# Mutational analysis of a nanobody designed against a thioredoxin domain-containing protein

The target was a thioredoxin domain-containing protein.

Target sequence: MSRIVELSAPQFARFVAKGSSVVLFSASWCKPCKEMKPVFVDLEAKLHALAVFGKIDIAVSPTIAQMYGIRTVPSLAVFHEGRLLKVFAGSKSVSALKKAIVTELEDAS

Starting nanobody (VHH), numbered sequentially along the chain: EVQLVESGGGVVQPGGSLRLSCAASGFTISSYVMYWYRQAAGIERELIAAISSDGSTKYVDSVKGRFTISRDNSENTMYLQMNSLRAEDTGLYYCARMGFYSGASSSSFEGFSWGQGTLVTVSS

Computed backbone of the complex, before any changes:
Amino acid sequence: MSRIVELSAPQFARFVAKGSSVVLFSASWCKPCKEMKPVFVDLEAKLHALAVFGKIDIAVSPTIAQMYGIRTVPSLAVFHEGRLLKVFAGSKSVSALKKAIVTELEDAS
Amino acid sequence: EVQLVESGGGVVQPGGSLRLSCAASGFTISSYVMYWYRQAAGIERELIAAISSDGSTKYVDSVKGRFTISRDNSENTMYLQMNSLRAEDTGLYYCARMGFYSGASSSSFEGFSWGQGTLVTVSS
């Protein structure tokens, strides 16, 4: 199945520290976040060779959201070597996000 | 301007009860997921309860059965009824509105909004 890691605040820094990672910032009872769940699963299936995928509940871990300037959910954040490269706010299609994520990761290398 | 004002904190003995209020202005409370957090000295804020727009509720295990979150839409106010209080419940209590993005445009961002907190002290 999916290799998406459920992140806690203590795990977050080391999860994004090496290589490329994609993190979904979400929250329980957020309707657009529910719509994003199958999109994120599909993205992981398509992109797992390029990045590790994780998700974090920012209601549980609001300090992490503040640290990276995440002001809304759902938000998809792309990291490379501990640096935040890009945040894609809101629910978006698999094809749009896949293209955008690949571009960000190519530009970082 | 979004504002959240907590009130109802105070000093209470173990086993006692308090009712906290979160008065909201600048938005309609029933259109958002609303949260209660608490912060003990030297610790990060922790989520303790939530109420969704449809009225469903969620609690962390440490407060289940003792705390009840509710809201009054006509008063635009959320409440936290705290019963069977314990010393470990001591802390600063905050209400929060969760921001969420529901459109295609990034210009429609809504972020976290917090109150200033109300202090609850449970002294033995």

All structures and effects on binding were computed rather than measured.

## 1. Phe109Met

The starting nanobody, which served as the first template, had no reliable binding pose, so no contacts could be assigned to its CDR3 residue Phe109. Phe109Met was predicted to be neutral and was not retained. The mutant's placement on the target was likewise uncertain.

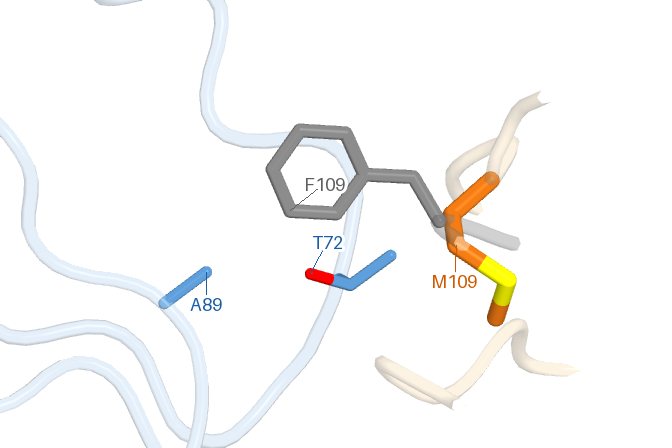
Phe109Met with target Thr72 and Ala89, showing the old side chain in gray, the new one in orange and target residues in blue. In every panel, a dashed line is a polar contact in that particular model; the text goes by what most predictions agree on, which may be fewer bonds.

## 2. Ser102Thr and Gly111Tyr

Two CDR3 residues without assignable contacts were changed by Ser102Thr and Gly111Tyr. The modelled interface neither improved nor deteriorated, and the template was kept. Tyr111 lay against target Ile70 and Arg71 and hydrogen-bonded to the Ile70 backbone, whereas Thr102 found no consistent partner. These contacts were apparently insufficient to give an advantage.

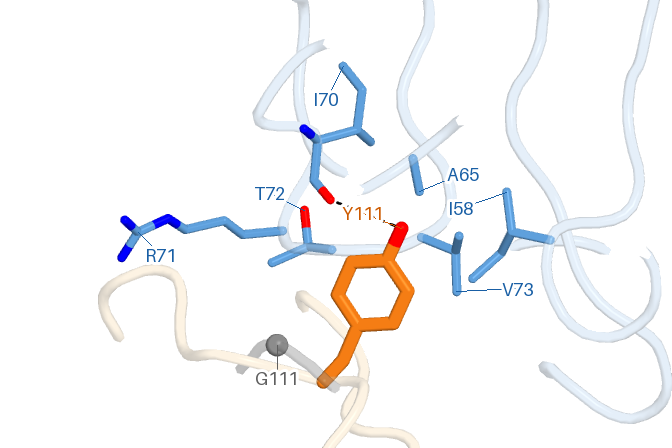
Gly111Tyr with target residues including Ile70, Arg71 and Thr72.

## 3. Tyr35Asp and Phe112Tyr

Tyr35Asp placed a carboxylate in CDR1, and Phe112Tyr added a hydroxyl in CDR3. Neither original residue had defined contacts. The pair was predicted to be deleterious and was discarded. No dependable pose emerged to show which mutation was responsible.

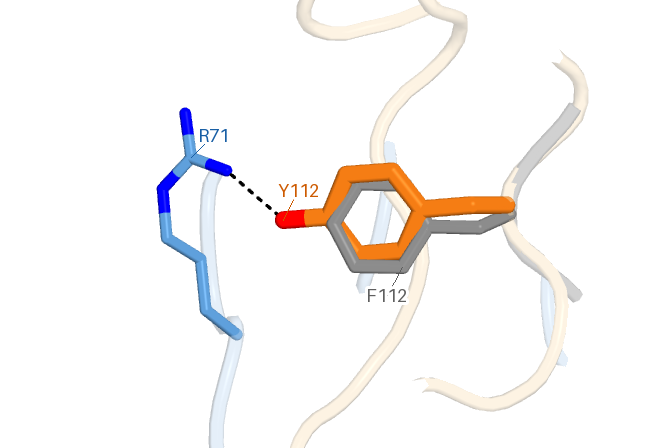
Phe112Tyr with target Arg71, the template superposed on the mutant's pose.

## 4. Tyr101Pro and Phe109Met

Tyr101Pro and Phe109Met removed two CDR3 aromatic rings whose partners were unknown. The combination was predicted to be harmless but offered no gain, so the template stood. Neither new residue engaged the target consistently.

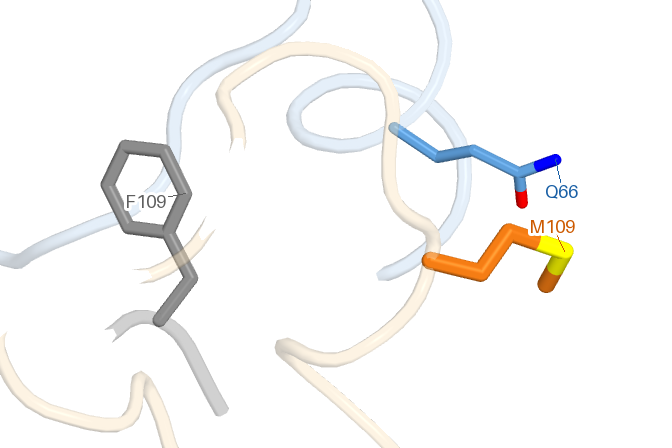
Phe109Met with target Gln66, the template superposed on the mutant's pose.

## 5. Phe100Ile and Glu110Asp

Phe100Ile exchanged a ring for a branched side chain, and Glu110Asp shortened an acidic one, both at CDR3 positions without established contacts. The predicted effect was neutral, and neither was adopted. Ile100 rested on target Pro32 and Val73, while Asp110 made no persistent contact. Reaching this hydrophobic patch from position 100 did not appear to be enough.

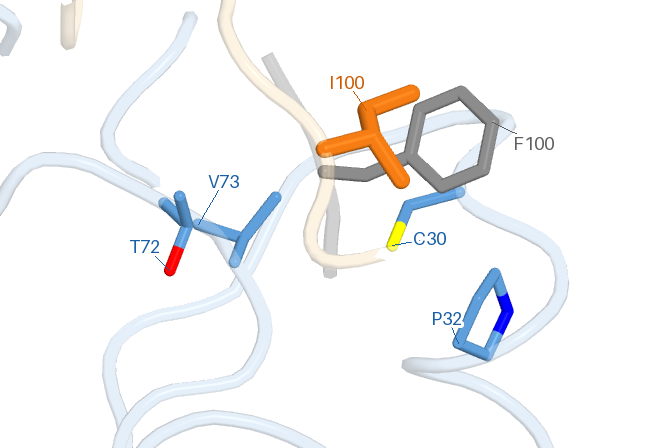
Phe100Ile with target Cys30, Pro32, Thr72 and Val73.

## 6. Lys58Arg and Phe112Arg

Lys58Arg in CDR2 and Phe112Arg in CDR3 introduced arginines where the template's contacts were undetermined. The modelled interface deteriorated, and both mutations were dropped. The mutant could not be placed reliably, leaving the result structurally unexplained.

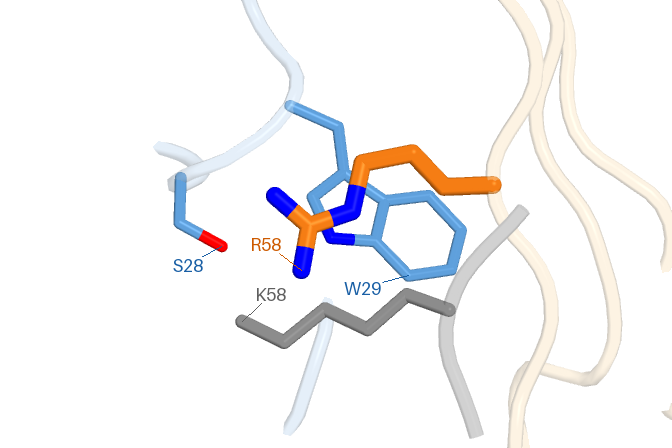
Lys58Arg with target Ser28 and Trp29.

## 7. Tyr35Phe and Gly111Arg

Tyr35Phe removed a CDR1 hydroxyl, and Gly111Arg added a long cationic side chain to CDR3. Neither site had an identifiable partner beforehand. Together they were predicted to be harmful, and the template was unchanged. With the pose still unresolved, no contact could account for the decline.

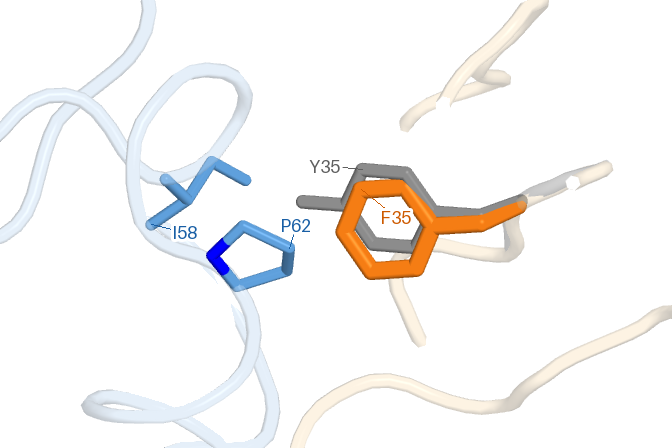
Tyr35Phe with target Ile58 and Pro62, the template superposed on the mutant's pose.

## 8. Tyr35Asp

Tyr35Asp was made alone, with the tyrosine's contacts still undefined. It was predicted to be deleterious and was rejected. Although no credible pose resulted, this mutation was evidently unfavorable without Phe112Tyr. Every mutant lacking Tyr35 had fared worse, suggesting a preference for tyrosine, though phenylalanine had not been tested in isolation.

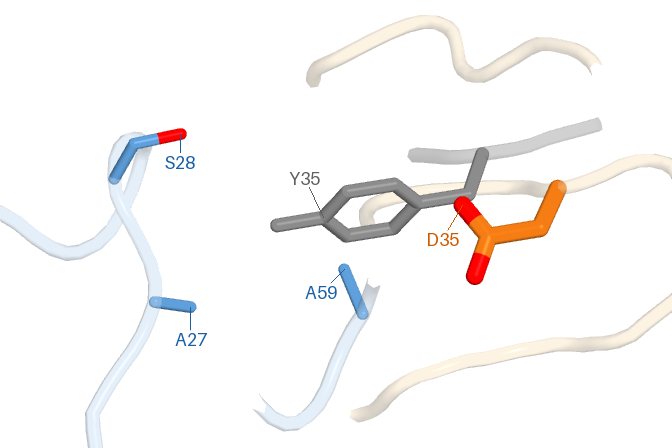
Tyr35Asp with target Ala27, Ser28 and Ala59.

## 9. Ser56Thr

Ser56Thr added a methyl group to a CDR2 serine with no assigned partner. The change was predicted to be neutral and was not carried forward. Thr56 formed no lasting contact with the target, consistent with the lack of effect.

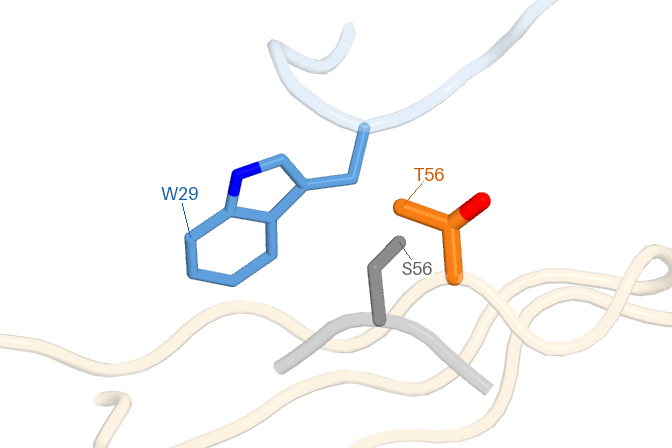
Ser56Thr with target Trp29.

## 10. Ser107Tyr and Ser108Arg

Ser107Tyr and Ser108Arg enlarged adjacent CDR3 serines that had no defined contacts. The modelled interface improved greatly, and this mutant became the template.

Tyr107 packed against target Cys30 and Pro32, and its backbone hydrogen-bonded to that of target Val73. Arg108 lay along target Arg71 and Thr72, despite the like charge of Arg71 nearby. An aromatic ring offers cysteine and proline a broad nonpolar face that serine lacks, which may have helped anchor the loop. The contributions of the two mutations were not separated, however.

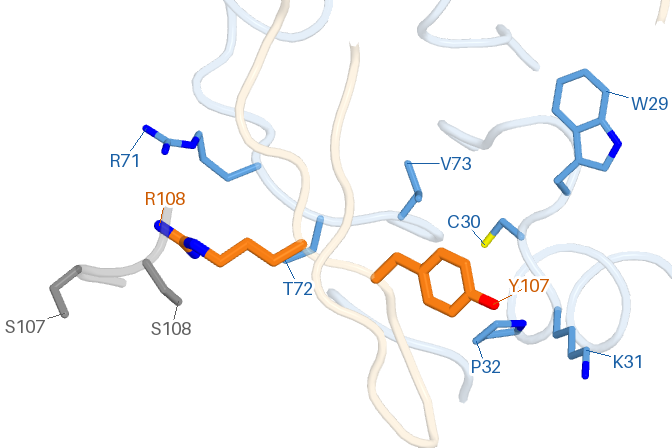
Ser107Tyr and Ser108Arg with target Trp29 to Pro32 and Arg71 to Val73, the preceding template superposed on the mutant's pose.

## 11. Ser102Pro

Ser102Pro replaced a CDR3 serine that made no consistent contact with the target. The mutation was predicted to be highly beneficial and was incorporated into the template.

Pro102 had no regular partner either, but contacts shifted elsewhere. Binder Ser56 now met target Trp29, and binder Lys58 hydrogen-bonded to target Ser28. Binder Met98 left target Ile58, and binder Arg108 moved away from the like-charged target Arg71. Proline restricts backbone rotation, so it may have favored a loop shape that seated CDR2 better and eased charge repulsion. Threonine, tried earlier in a different background, would not impose the same constraint.

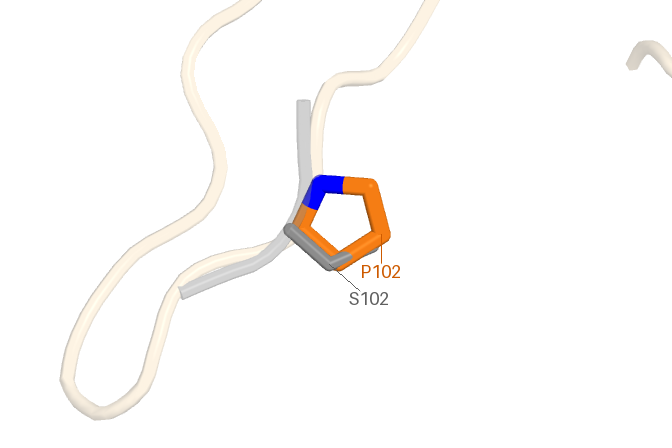
Ser102Pro, with no target residue near enough to be drawn.

## 12. Thr57Met and Ser106Val

Thr57Met altered a CDR2 residue that grazed target Trp29, and Ser106Val a CDR3 residue in light contact with target Pro32, Thr72, Val73, Pro74 and Gly90. The modelled interface deteriorated, so the pair was set aside.

Met57 had no stable contact, while Val106 pressed against target Thr72 and Gly90. Binder Ser56 gained a hydrogen bond to target Trp29, and binder Met98 returned to target Ile58. These changes, mostly gains, did not explain the outcome.

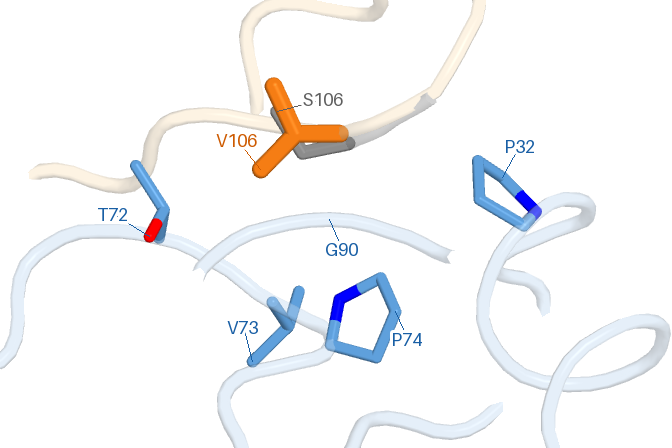
Ser106Val with target Pro32, Thr72, Val73, Pro74 and Gly90.

## 13. Lys58Trp

Lys58Trp replaced the CDR2 lysine that hydrogen-bonded to target Ser28 and lay against both Ser28 and Trp29. It was predicted to be harmful, and the lysine was kept.

Trp58 did not engage the target, and binder Ala50, Ser52 and Ser56 all lost their packing against target Trp29. Binder Met98 and Phe100 reached that tryptophan instead, with Met98 also touching target Ile58. The bulky indole probably could not reproduce lysine's combination of a slender stem and a polar tip, and so unseated CDR2.

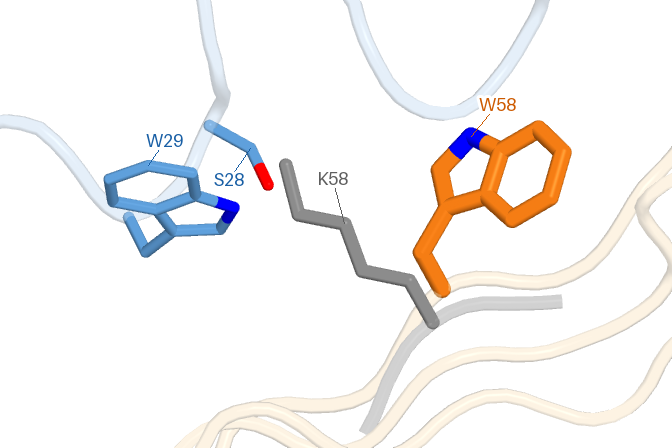
Lys58Trp with target Ser28 and Trp29.

## 14. Arg108His

Arg108His shortened a CDR3 side chain that rested on target Thr72. The modelled interface deteriorated sharply, and the mutation was rejected.

His108 contacted target Arg71 and hydrogen-bonded to its backbone, and binder Met98 reached target Ile58 and Ala59. However, binder Tyr107 lost its hydrogen bond to the target Lys31 backbone, and framework Tyr37 parted from target Pro62. The new local bond may have come at the cost of shifting the wider interface.

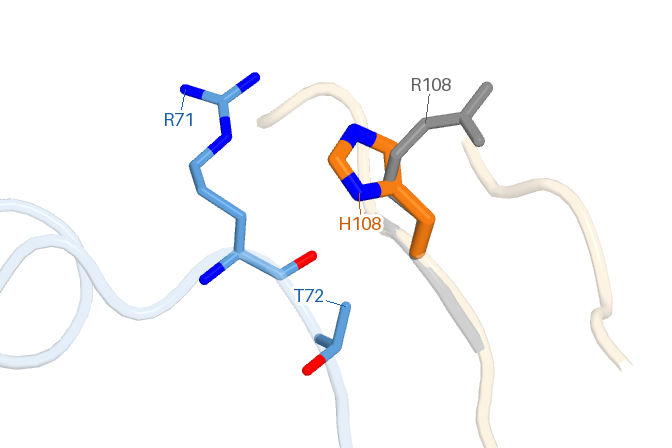
Arg108His with target Arg71 and Thr72.

## 15. Tyr107Phe and Arg108Phe

Tyr107Phe and Arg108Phe were combined. In the template, Tyr107 covered target Cys30 and Pro32 and hydrogen-bonded to the backbones of Lys31 and Val73, while Arg108 touched target Thr72. The pair was predicted to be strongly deleterious and was not kept.

The phenylalanines preserved the packing and the bond to target Val73, and binder Met98 regained target Ile58, but the bond to target Lys31 disappeared with the tyrosine hydroxyl. That loss, removal of the arginine, or both could have been responsible.

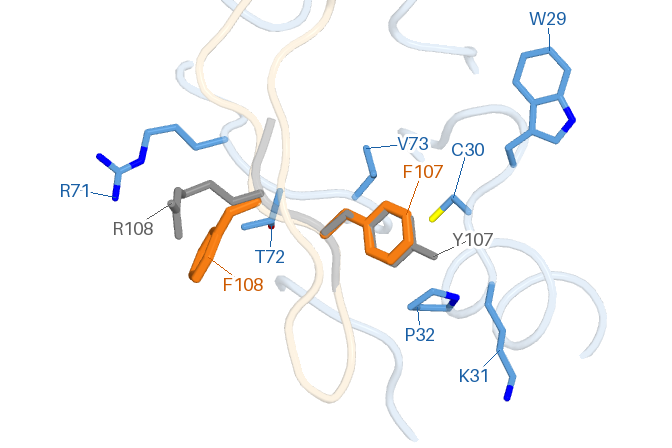
Tyr107Phe and Arg108Phe with target Trp29 to Pro32 and Arg71 to Val73.

## 16. Phe100Met and Phe109Ile

Phe100Met and Phe109Ile replaced two CDR3 rings. Phe100 had contacted target Ala27 and Ile58. Phe109 had contacted target Ile58, Ala65 and Ile70 through Val73, with a main-chain hydrogen bond to Arg71. The mutations were predicted to be helpful, and both entered the template.

Met100 only brushed target Ala27, Ser28, Trp29 and Val73. Ile109 kept the hydrogen bond and its packing against target Ile58 and Arg71 through Val73. Binder Met98 again met target Ile58, as it had in several unfavorable mutants. Less bulky hydrophobic residues may have let the loop settle more easily, but the contacts gave no clear explanation, and neither mutation could be credited alone.

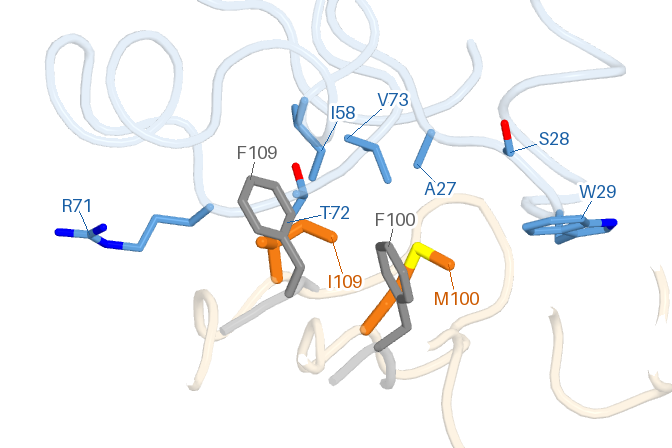
Phe100Met and Phe109Ile with target Ala27 to Trp29, Ile58 and Arg71 to Val73.

## 17. Val33Tyr and Arg108Ile

Val33Tyr enlarged a CDR1 residue lying against target Trp29, and Arg108Ile replaced an arginine that by now only skimmed target Arg71 and Thr72. The modelled interface deteriorated, and the template was retained.

Both new residues had the same partners as their predecessors, so the contacts did not reveal the cause. Every replacement of Arg108 had accompanied a decline, hinting that its length or charge mattered, although only histidine was tested alone.

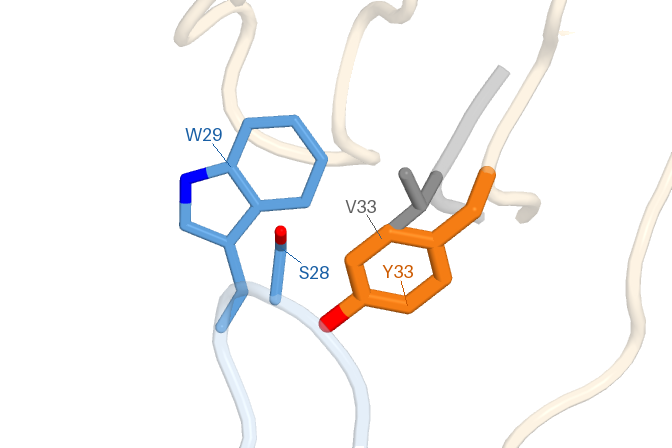
Val33Tyr with target Ser28 and Trp29.

## 18. Ser105Tyr and Tyr107Phe

Ser105Tyr and Tyr107Phe were introduced into CDR3. Ser105 had formed a main-chain hydrogen bond with target Ser91, while Tyr107 sat on target Cys30 and Pro32 and bonded to the Lys31 and Val73 backbones. The combination was predicted to be harmful and was discarded.

Tyr105 maintained the bond to target Ser91, and Phe107 lost only the bond to target Lys31. Both Tyr107Phe mutants thus shared this loss and a poorer outcome, supporting a role for the hydroxyl without isolating it.

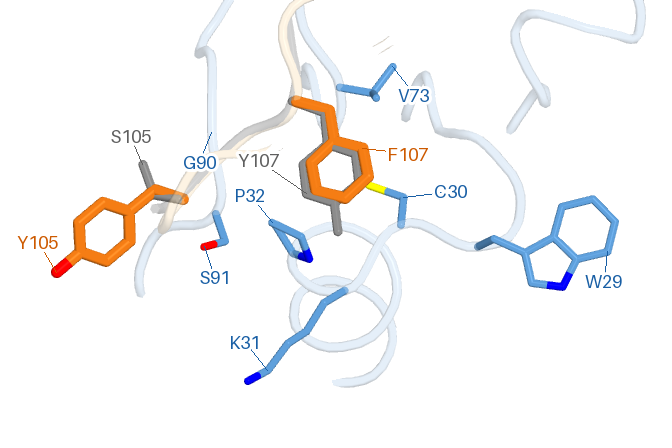
Ser105Tyr and Tyr107Phe with target Trp29 to Pro32, Val73, Gly90 and Ser91.

## Final design and target preferences

The best design was mutant 16, which carried Phe100Met, Ser102Pro, Ser107Tyr, Ser108Arg and Phe109Ile. Its modelled interface was greatly improved over that of the starting nanobody and was predicted with confidence.

Final sequence: EVQLVESGGGVVQPGGSLRLSCAASGFTISSYVMYWYRQAAGIERELIAAISSDGSTKYVDSVKGRFTISRDNSENTMYLQMNSLRAEDTGLYYCARMGMYPGASSYRIEGFSWGQGTLVTVSS

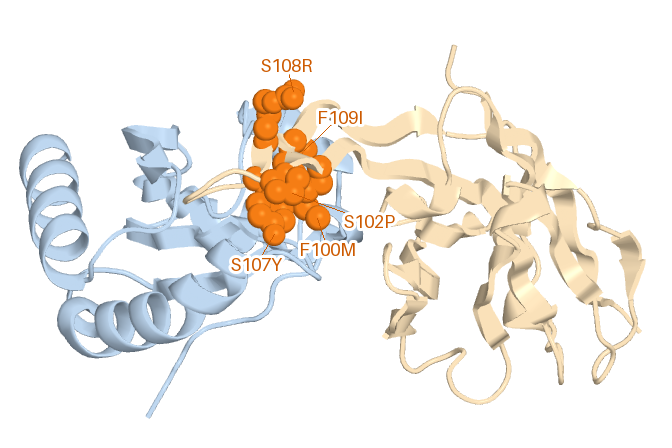
The final complex, with the target in pale blue, the binder in pale orange and side chains differing from the start as orange spheres.

The predictions favored a CDR3 that paired with exposed target backbone, through main-chain hydrogen bonds from binder positions 105, 107 and 109 to target Ser91, Val73 and Arg71, respectively. Tyrosine suited position 107, where its ring covered target Cys30 and Pro32 and its hydroxyl reached the Lys31 backbone. Isoleucine at 109, against target Ile58 and Val73, was favored together with methionine at 100. Proline at 102 and arginine at 108 were preferred despite little direct contact, possibly because they influenced how the loop was seated.

Outside CDR3, the favored arrangement surrounded target Trp29 with the small binder residues Val33, Ala50, Ser52 and Ser56, along with binder Lys58, which also hydrogen-bonded to target Ser28. The target's helical patch of Ile58, Ala59, Val60 and Pro62 was met by aromatic and aliphatic binder residues: Tyr35, Leu47, Met98, Phe112 and Trp114. Binder Tyr37 added a hydrogen bond to the target Ala59 backbone.

Single mutations argued against aspartate at binder position 35, tryptophan at 58 and histidine at 108. Paired mutations cautioned, less conclusively, against removing the Tyr107 hydroxyl, making position 108 hydrophobic or replacing Phe112. Overall, the predictions favored preserving loop shape and well-placed hydrogen bonds over simply adding bulk or contacts.